The starting design is a nanobody modelled against the helical face of a WXG100 family type VII secretion target from Lachnospiraceae.

Target: MAKKITVTTQSLRSKKSNLENKNQQLSNKISKLVEAEAKLNQQWDGEANDKFHAAFNADKAKMDKFHAAIQKYCTSLENIIKQYEKTEQANAQIASKRTYH

Starting nanobody: QVQLQESGGGLVQAGGSLRLSCVASGRTDDLLAMVWFRQAPGKERKFVAAIRGDRTNYAESVKGRFTISRDNAKNTVHLQMNSLKPEDTAVYYCHSIDWETQEDYWGKGTQVTVSS

Co-folded model of the target and the binder:
Amino acid sequence: MAKKITVTTQSLRSKKSNLENKNQQLSNKISKLVEAEAKLNQQWDGEANDKFHAAFNADKAKMDKFHAAIQKYCTSLENIIKQYEKTEQANAQIASKRTYH
Amino acid sequence: QVQLQESGGGLVQAGGSLRLSCVASGRTDDLLAMVWFRQAPGKERKFVAAIRGDRTNYAESVKGRFTISRDNAKNTVHLQMNSLKPEDTAVYYCHSIDWETQEDYWGKGTQVTVSS
């Protein structure tokens, strides 16, 4: 079975949209975590350990890098989708010319 | 709603040990860190120890004597207190924050009294 794999640009765009939505949810959760960390920190006296904050900031940096990586992937996927659309347009033009006398 | 319940306090002689527990119940999935505070009579509430994931943090006054740990299967955090001093006498409180809703939760406290 190698004749046809049905992958539509609509299906790819739907998957890209879902991934973008989940990446936005991640961004929102990162913001909520930052706010909660700030609130927790306000409740400590002056002995709050900078190591605890540094560990949180390191975790945040990892999440920010993951979010950025997903954005780059979505950009690459958009480029792939655009190439499929150009190919489909070119194929439609060839077929239209062949049916015309 | 989250409830925090401390236990394990009591009277102990200087040099002794106690193990405090804080059990979290209710919607606990979004709690950020579990923190122990203590408050001596007439004084401000002071930070003792915190745990978040695998990371721990201690007030300088308790480093080397106290150990905080977590039992995820029971939604329980423990504070092992060794080499207790009269200065450790206080009500010990468990605290957390729900990072999604930003709500604070405090236990009712457990009394620790260290006699000389």

Numbering is sequential along each chain, not by an antibody scheme. The binder's CDR3 lies along the target from Lys29 to Gln43, its CDR2 reaches target Phe52, Phe56 and Asp59, and its framework meets target Trp44. Nothing here was made or tested, so all structures and binding effects are predictions. Each mutant is built on and compared with the template, the best design so far.

## Mutant 1

Q: Binder Arg52, in CDR2, forms a salt bridge with target Glu37 and rests on target Phe52 and Phe56. Does p.Arg52Phe hold the target more tightly?

A: Seemingly not; its predicted grip loosens. No reliable pose emerges, though a rigid ring may fit here less well than a flexible chain.

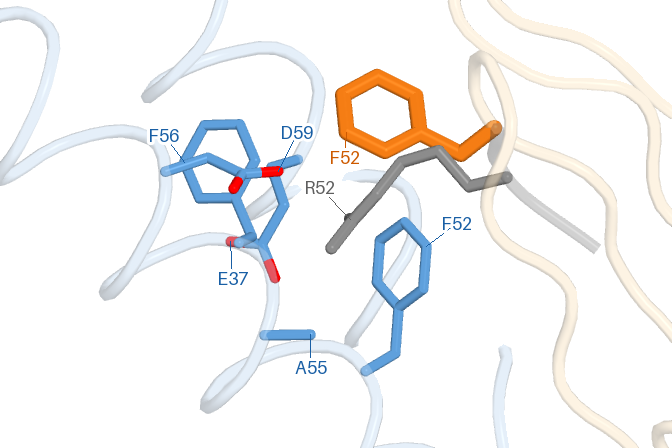
The p.Arg52Phe site with target Glu37, Phe52, Phe56 and Asp59, showing the old side chain in gray, the new in orange and target residues in blue. Each close-up shows one of several predicted models, with close polar atoms joined by dashes; the description keeps to bonds found in a majority of the models.

## Mutant 2

Q: Binder Arg55, in CDR2, touches target Ala55 and pairs with Asp59. True or false: p.Arg55His strengthens binding.

A: True, predicted binding improves. Histidine gives up the salt bridge but contacts target Phe52 as well as Ala55, and that packing may help. The mutation joins the template.

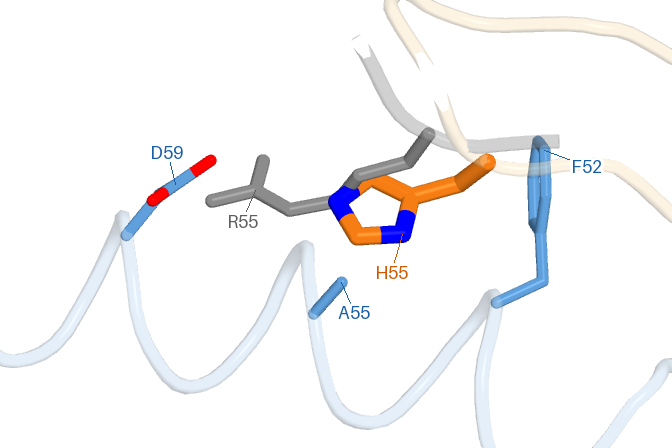
The p.Arg55His site with target Phe52, Ala55 and Asp59.

## Mutant 3

Q: Binder Gln102, in CDR3, lies against target Glu35 and Ala36, hydrogen-bonds to the Lys32 backbone, and bonds to Lys39 through its own backbone. Would p.Gln102Pro strengthen the grip?

A: No, it greatly weakens the predicted grip, leaving no dependable pose. Proline lacks the side-chain amide and restricts the backbone, which probably disrupts those bonds.

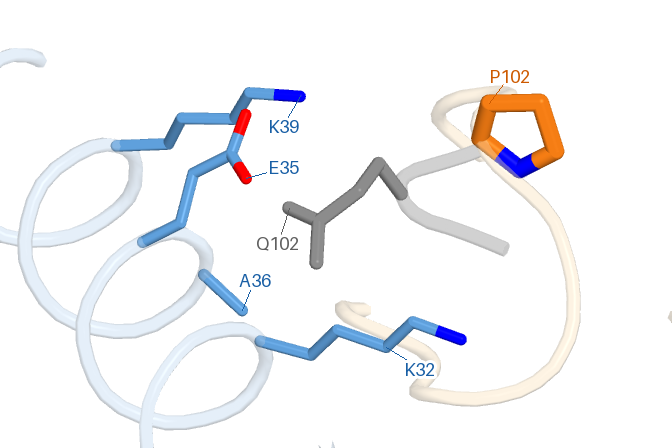
The p.Gln102Pro variant laid onto the earlier pose, with target Lys32, Glu35, Ala36 and Lys39.

## Mutant 4

Q: Binder Asp104, in CDR3, only grazes target Gln43 in this template. Weaker or stronger: the binder with p.Asp104Tyr?

A: Stronger, by prediction. Tyrosine lies against target Lys39 and Gln43 and hydrogen-bonds to the Lys39 backbone, apparently reaching surface that aspartate leaves unused. The template takes this mutation.

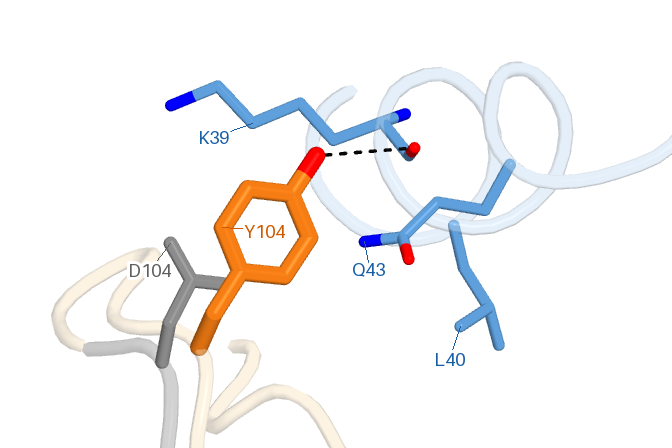
The p.Asp104Tyr site with target Lys39, Leu40 and Gln43.

## Mutant 5

Q: Binder Tyr58, in CDR2, skims target Ala48, while binder His95, in CDR3, touches and hydrogen-bonds to target Gln43. Quick question: does p.Tyr58Trp + p.His95Tyr bind better?

A: No, it is predicted to bind worse. Trp58 stays peripheral. Tyr95 contacts target Leu40 and Gln43 without the hydrogen bond, and binder Tyr104 loses its own bond and its Gln43 contact. Crowding is plausible, but neither mutation is tried alone.

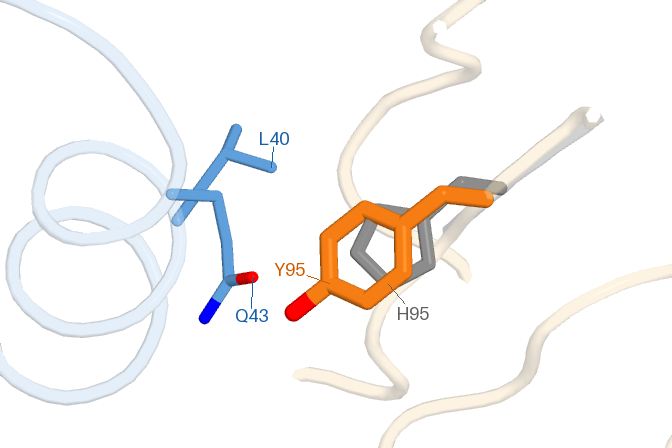
The p.His95Tyr site with target Leu40 and Gln43.

## Mutant 6

Q: In CDR1, binder Leu32 meets target Ala36 and Glu37, and binder Val35 meets target Leu40 and Trp44. What is the predicted binding consequence of p.Leu32Ile + p.Val35Ile?

A: Decline. Ile32 trades target Glu37 for Leu40, Ile35 keeps the same partners, and binder Arg52 switches its salt bridge from target Asp59 to Glu37. The altered shapes may disturb a close fit, though their effects cannot be separated.

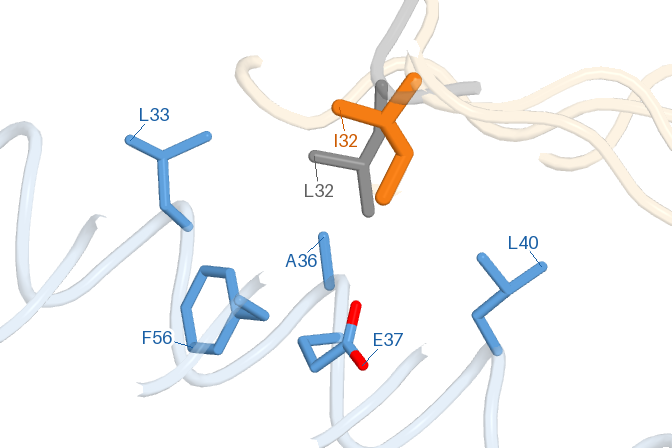
The p.Leu32Ile site with target Leu33, Ala36, Glu37, Leu40 and Phe56.

## Mutant 7

Q: Binder Tyr58 scarcely reaches target Ala48. Does p.Tyr58Ser hold on more tightly?

A: Seemingly not; its predicted grip stays similar. Serine is just as marginal, suggesting that the ring adds little. The template keeps tyrosine.

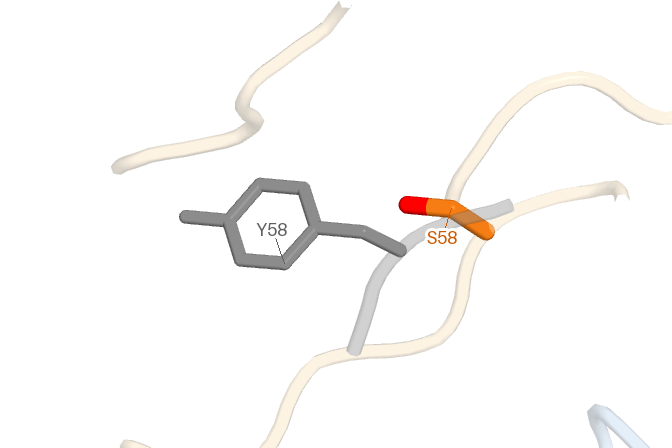
The p.Tyr58Ser site, with no target residue close enough to draw.

## Mutant 8

Q: Binder Arg52 now rests on target Phe52 and Phe56, bonds to the Ala55 backbone and pairs with Asp59. True or false: p.Arg52Met strengthens binding.

A: False; predicted binding is essentially unchanged, and arginine stays. Methionine loses the polar bonds but covers target Phe52, Ala55 and Phe56, so a long, flexible, greasy chain may suffice.

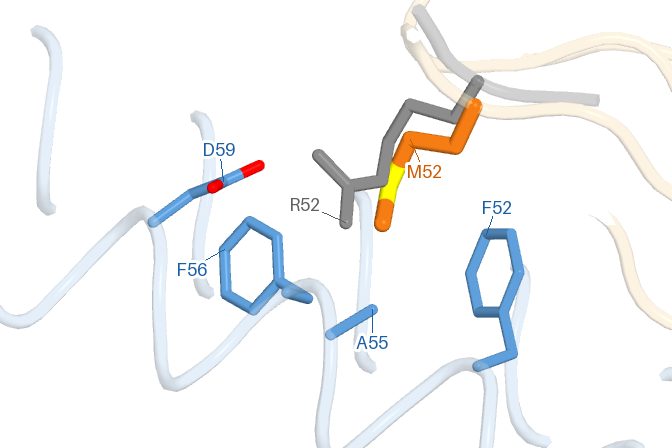
The p.Arg52Met site with target Phe52, Ala55, Phe56 and Asp59.

## Mutant 9

Q: Binder Ala50, in CDR2, nestles against target Trp44 and Phe52. Would p.Ala50Pro strengthen the grip?

A: No, predicted binding stays roughly where it was. Proline touches both rings, probably because it too is compact and nonpolar. Alanine remains.

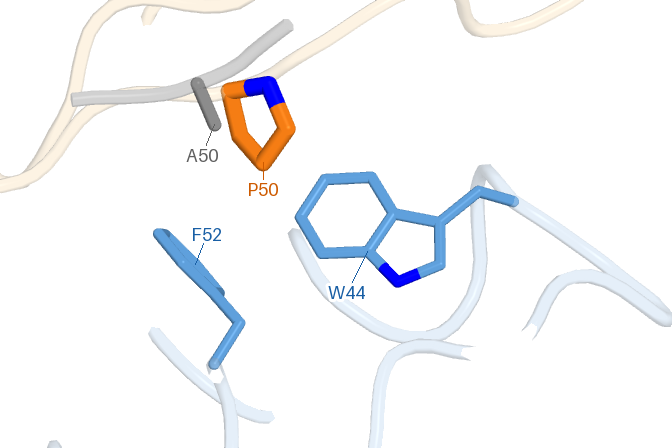
The p.Ala50Pro site with target Trp44 and Phe52.

## Mutant 10

Q: Binder Arg52 spans target Phe52, Ala55, Phe56 and Asp59. Weaker or stronger: the binder with p.Arg52Gln?

A: Weaker, by prediction. Only the contact with target Phe52 survives. Glutamine seems to offer neither arginine's reach and charge nor methionine's nonpolar cover.

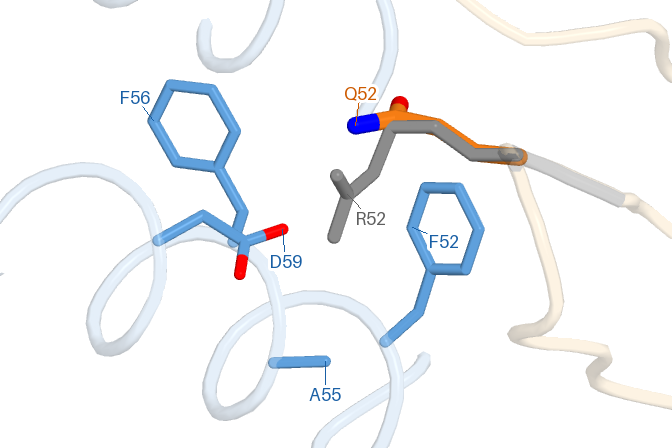
The p.Arg52Gln site with target Phe52, Ala55, Phe56 and Asp59.

## Mutant 11

Q: Binder Asn57, in CDR2, touches target Ala48 and Phe52, while binder Trp99, in CDR3, lies on target Lys29, Lys32 and Leu33. Quick question: does p.Asn57Thr + p.Trp99Tyr bind better?

A: Yes, predicted binding goes up. Thr57 adds target Lys51, Tyr99 keeps all three partners, and binder Leu32 gains target Leu40. The packing may be snugger, but neither mutation can be credited alone. Both enter the template.

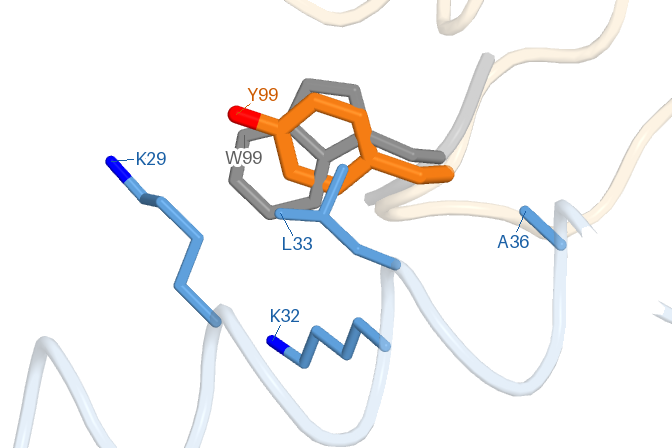
The p.Trp99Tyr site with target Lys29, Lys32, Leu33 and Ala36.

## Mutant 12

Q: Binder Tyr58 still only brushes target Ala48. What is the predicted binding consequence of p.Tyr58Val?

A: None. Valine also makes little contact, as expected at the rim of the interface, and is not adopted.

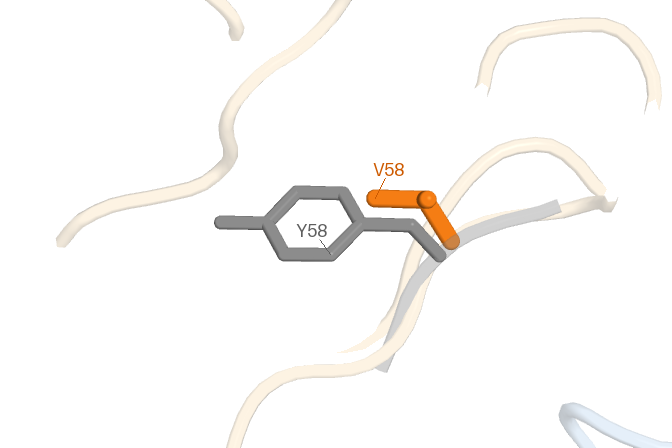
The p.Tyr58Val site, with no target residue close enough to draw.

## Mutant 13

Q: Binder Ile97, in CDR3, sits against target Ala36, Lys39 and Leu40. Does p.Ile97Tyr hold on more tightly?

A: Seemingly not; its predicted grip loosens sharply. Tyrosine loses target Leu40, and binder Arg52 loses its salt bridge. The ring is probably too bulky, and new hydrogen bonds from CDR2 do not compensate.

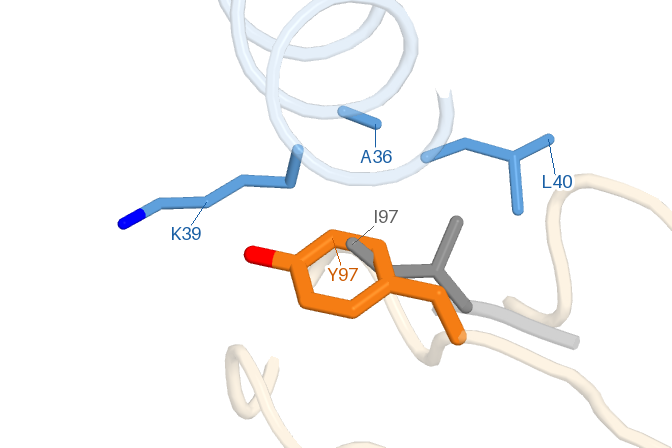
The p.Ile97Tyr site with target Ala36, Lys39 and Leu40.

## Mutant 14

Q: Binder His55 now leans only on target Ala55. True or false: p.His55Ser strengthens binding.

A: False; predicted binding is essentially unchanged. Serine hardly reaches target Ala55, so that contact seems dispensable. Histidine stays.

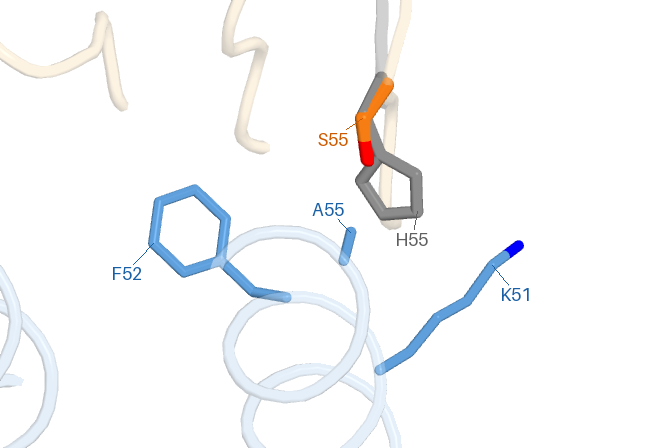
The p.His55Ser site with target Lys51, Phe52 and Ala55.

## Mutant 15

Q: Binder Arg52 contacts target Phe52, Phe56 and Asp59, while binder Glu100, in CDR3, forms a salt bridge with target Lys32. Would p.Arg52Trp + p.Glu100Gln strengthen the grip?

A: No, it weakens the predicted grip. Trp52 touches only target Phe52, and Gln100 holds target Lys32 by a neutral hydrogen bond. Two salt bridges go, and either mutation could be responsible.

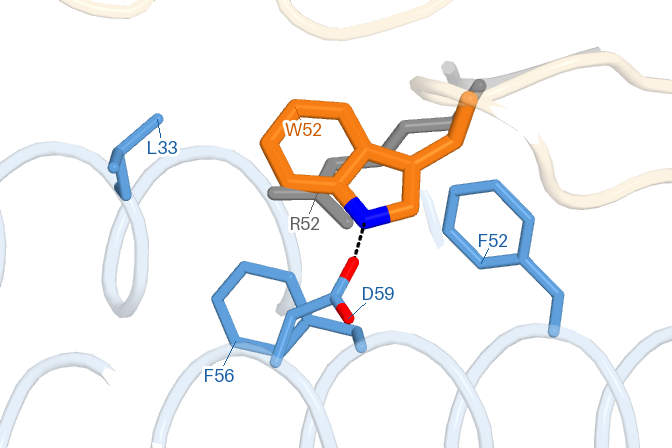
The p.Arg52Trp site with target Leu33, Phe52, Phe56 and Asp59.

## Mutant 16

Q: Binder Tyr58 lies at the fringe, by target Ala48. Weaker or stronger: the binder with p.Tyr58Phe?

A: Neither, by prediction. Phenylalanine is equally remote, so the hydroxyl appears unimportant. The template is unchanged.

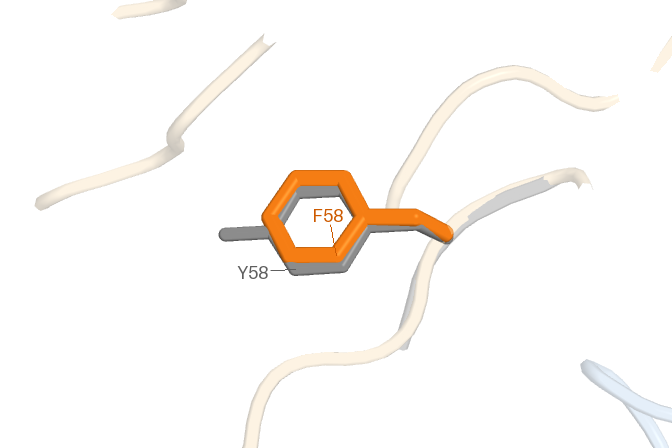
The p.Tyr58Phe site, with no target residue close enough to draw.

## Mutant 17

Q: Binder His55 touches target Ala55. Quick question: does the reversion p.His55Arg bind better?

A: No, predicted binding stays about the same, and histidine is kept. Arginine regains the bridge to target Asp59 but approaches the like-charged Lys62, which may cancel the benefit. Histidine's earlier advantage seems to depend on the surrounding design.

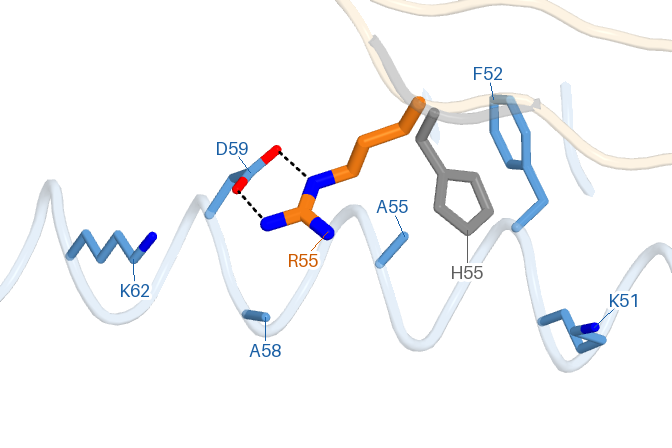
The p.His55Arg site with target Lys51, Phe52, Ala55, Asp59 and Lys62.

## Mutant 18

Q: Binder Ile97 covers target Ala36, Lys39 and Leu40. What is the predicted binding consequence of p.Ile97Thr?

A: Decline. Threonine reaches only target Ala36, and is probably too small and polar to fill the site. Like tyrosine, it misses target Leu40.

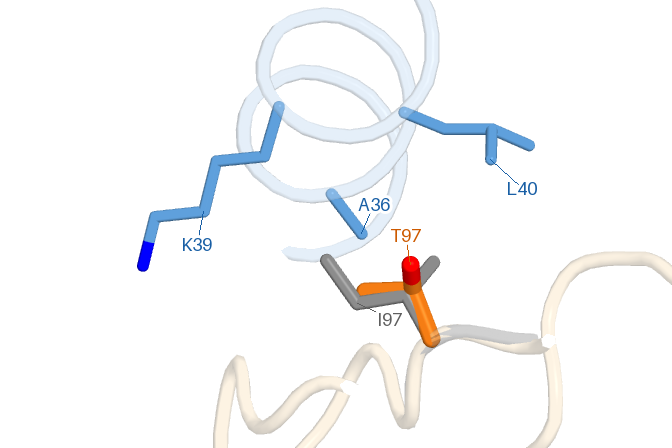
The p.Ile97Thr site with target Ala36, Lys39 and Leu40.

## What the target wants

The best design is mutant 11, carrying p.Arg55His + p.Asn57Thr + p.Trp99Tyr + p.Asp104Tyr. It is predicted to bind far better than the start, with a confidently modelled interface.

Final nanobody: QVQLQESGGGLVQAGGSLRLSCVASGRTDDLLAMVWFRQAPGKERKFVAAIRGDHTTYAESVKGRFTISRDNAKNTVHLQMNSLKPEDTAVYYCHSIDYETQEYYWGKGTQVTVSS

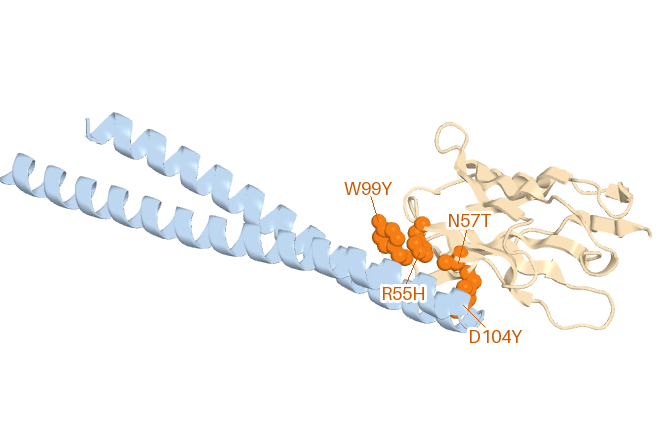
The final complex, with the target pale blue, the binder pale orange and side chains that differ from the start as orange spheres.

In CDR3, the predictions favor a medium-sized hydrophobic side chain at binder position 97, where isoleucine reaches target Leu40. They also favor glutamine at 102, bonding to the target's backbone, and tyrosine at 104, lying along target Lys39 and Gln43. Binder Tyr99, on target Lys29, Lys32 and Leu33, is supported only together with Thr57. Binder Glu100 complements target Lys32, though it is never varied alone.

In CDR2, the predictions favor a long, flexible side chain at 52, arginine or methionine, across target Phe52 and Phe56. Alanine and proline both suit 50, beside target Trp44, which binder Val35, Phe37 and Phe47 also surround. Binder positions 55 and 58 tolerate varied side chains in the later templates.

The predictions argue against proline at binder position 102, tyrosine or threonine at 97, and phenylalanine or glutamine at 52. They also disfavor p.Tyr58Trp + p.His95Tyr, p.Leu32Ile + p.Val35Ile and p.Arg52Trp + p.Glu100Gln, each judged only as a pair.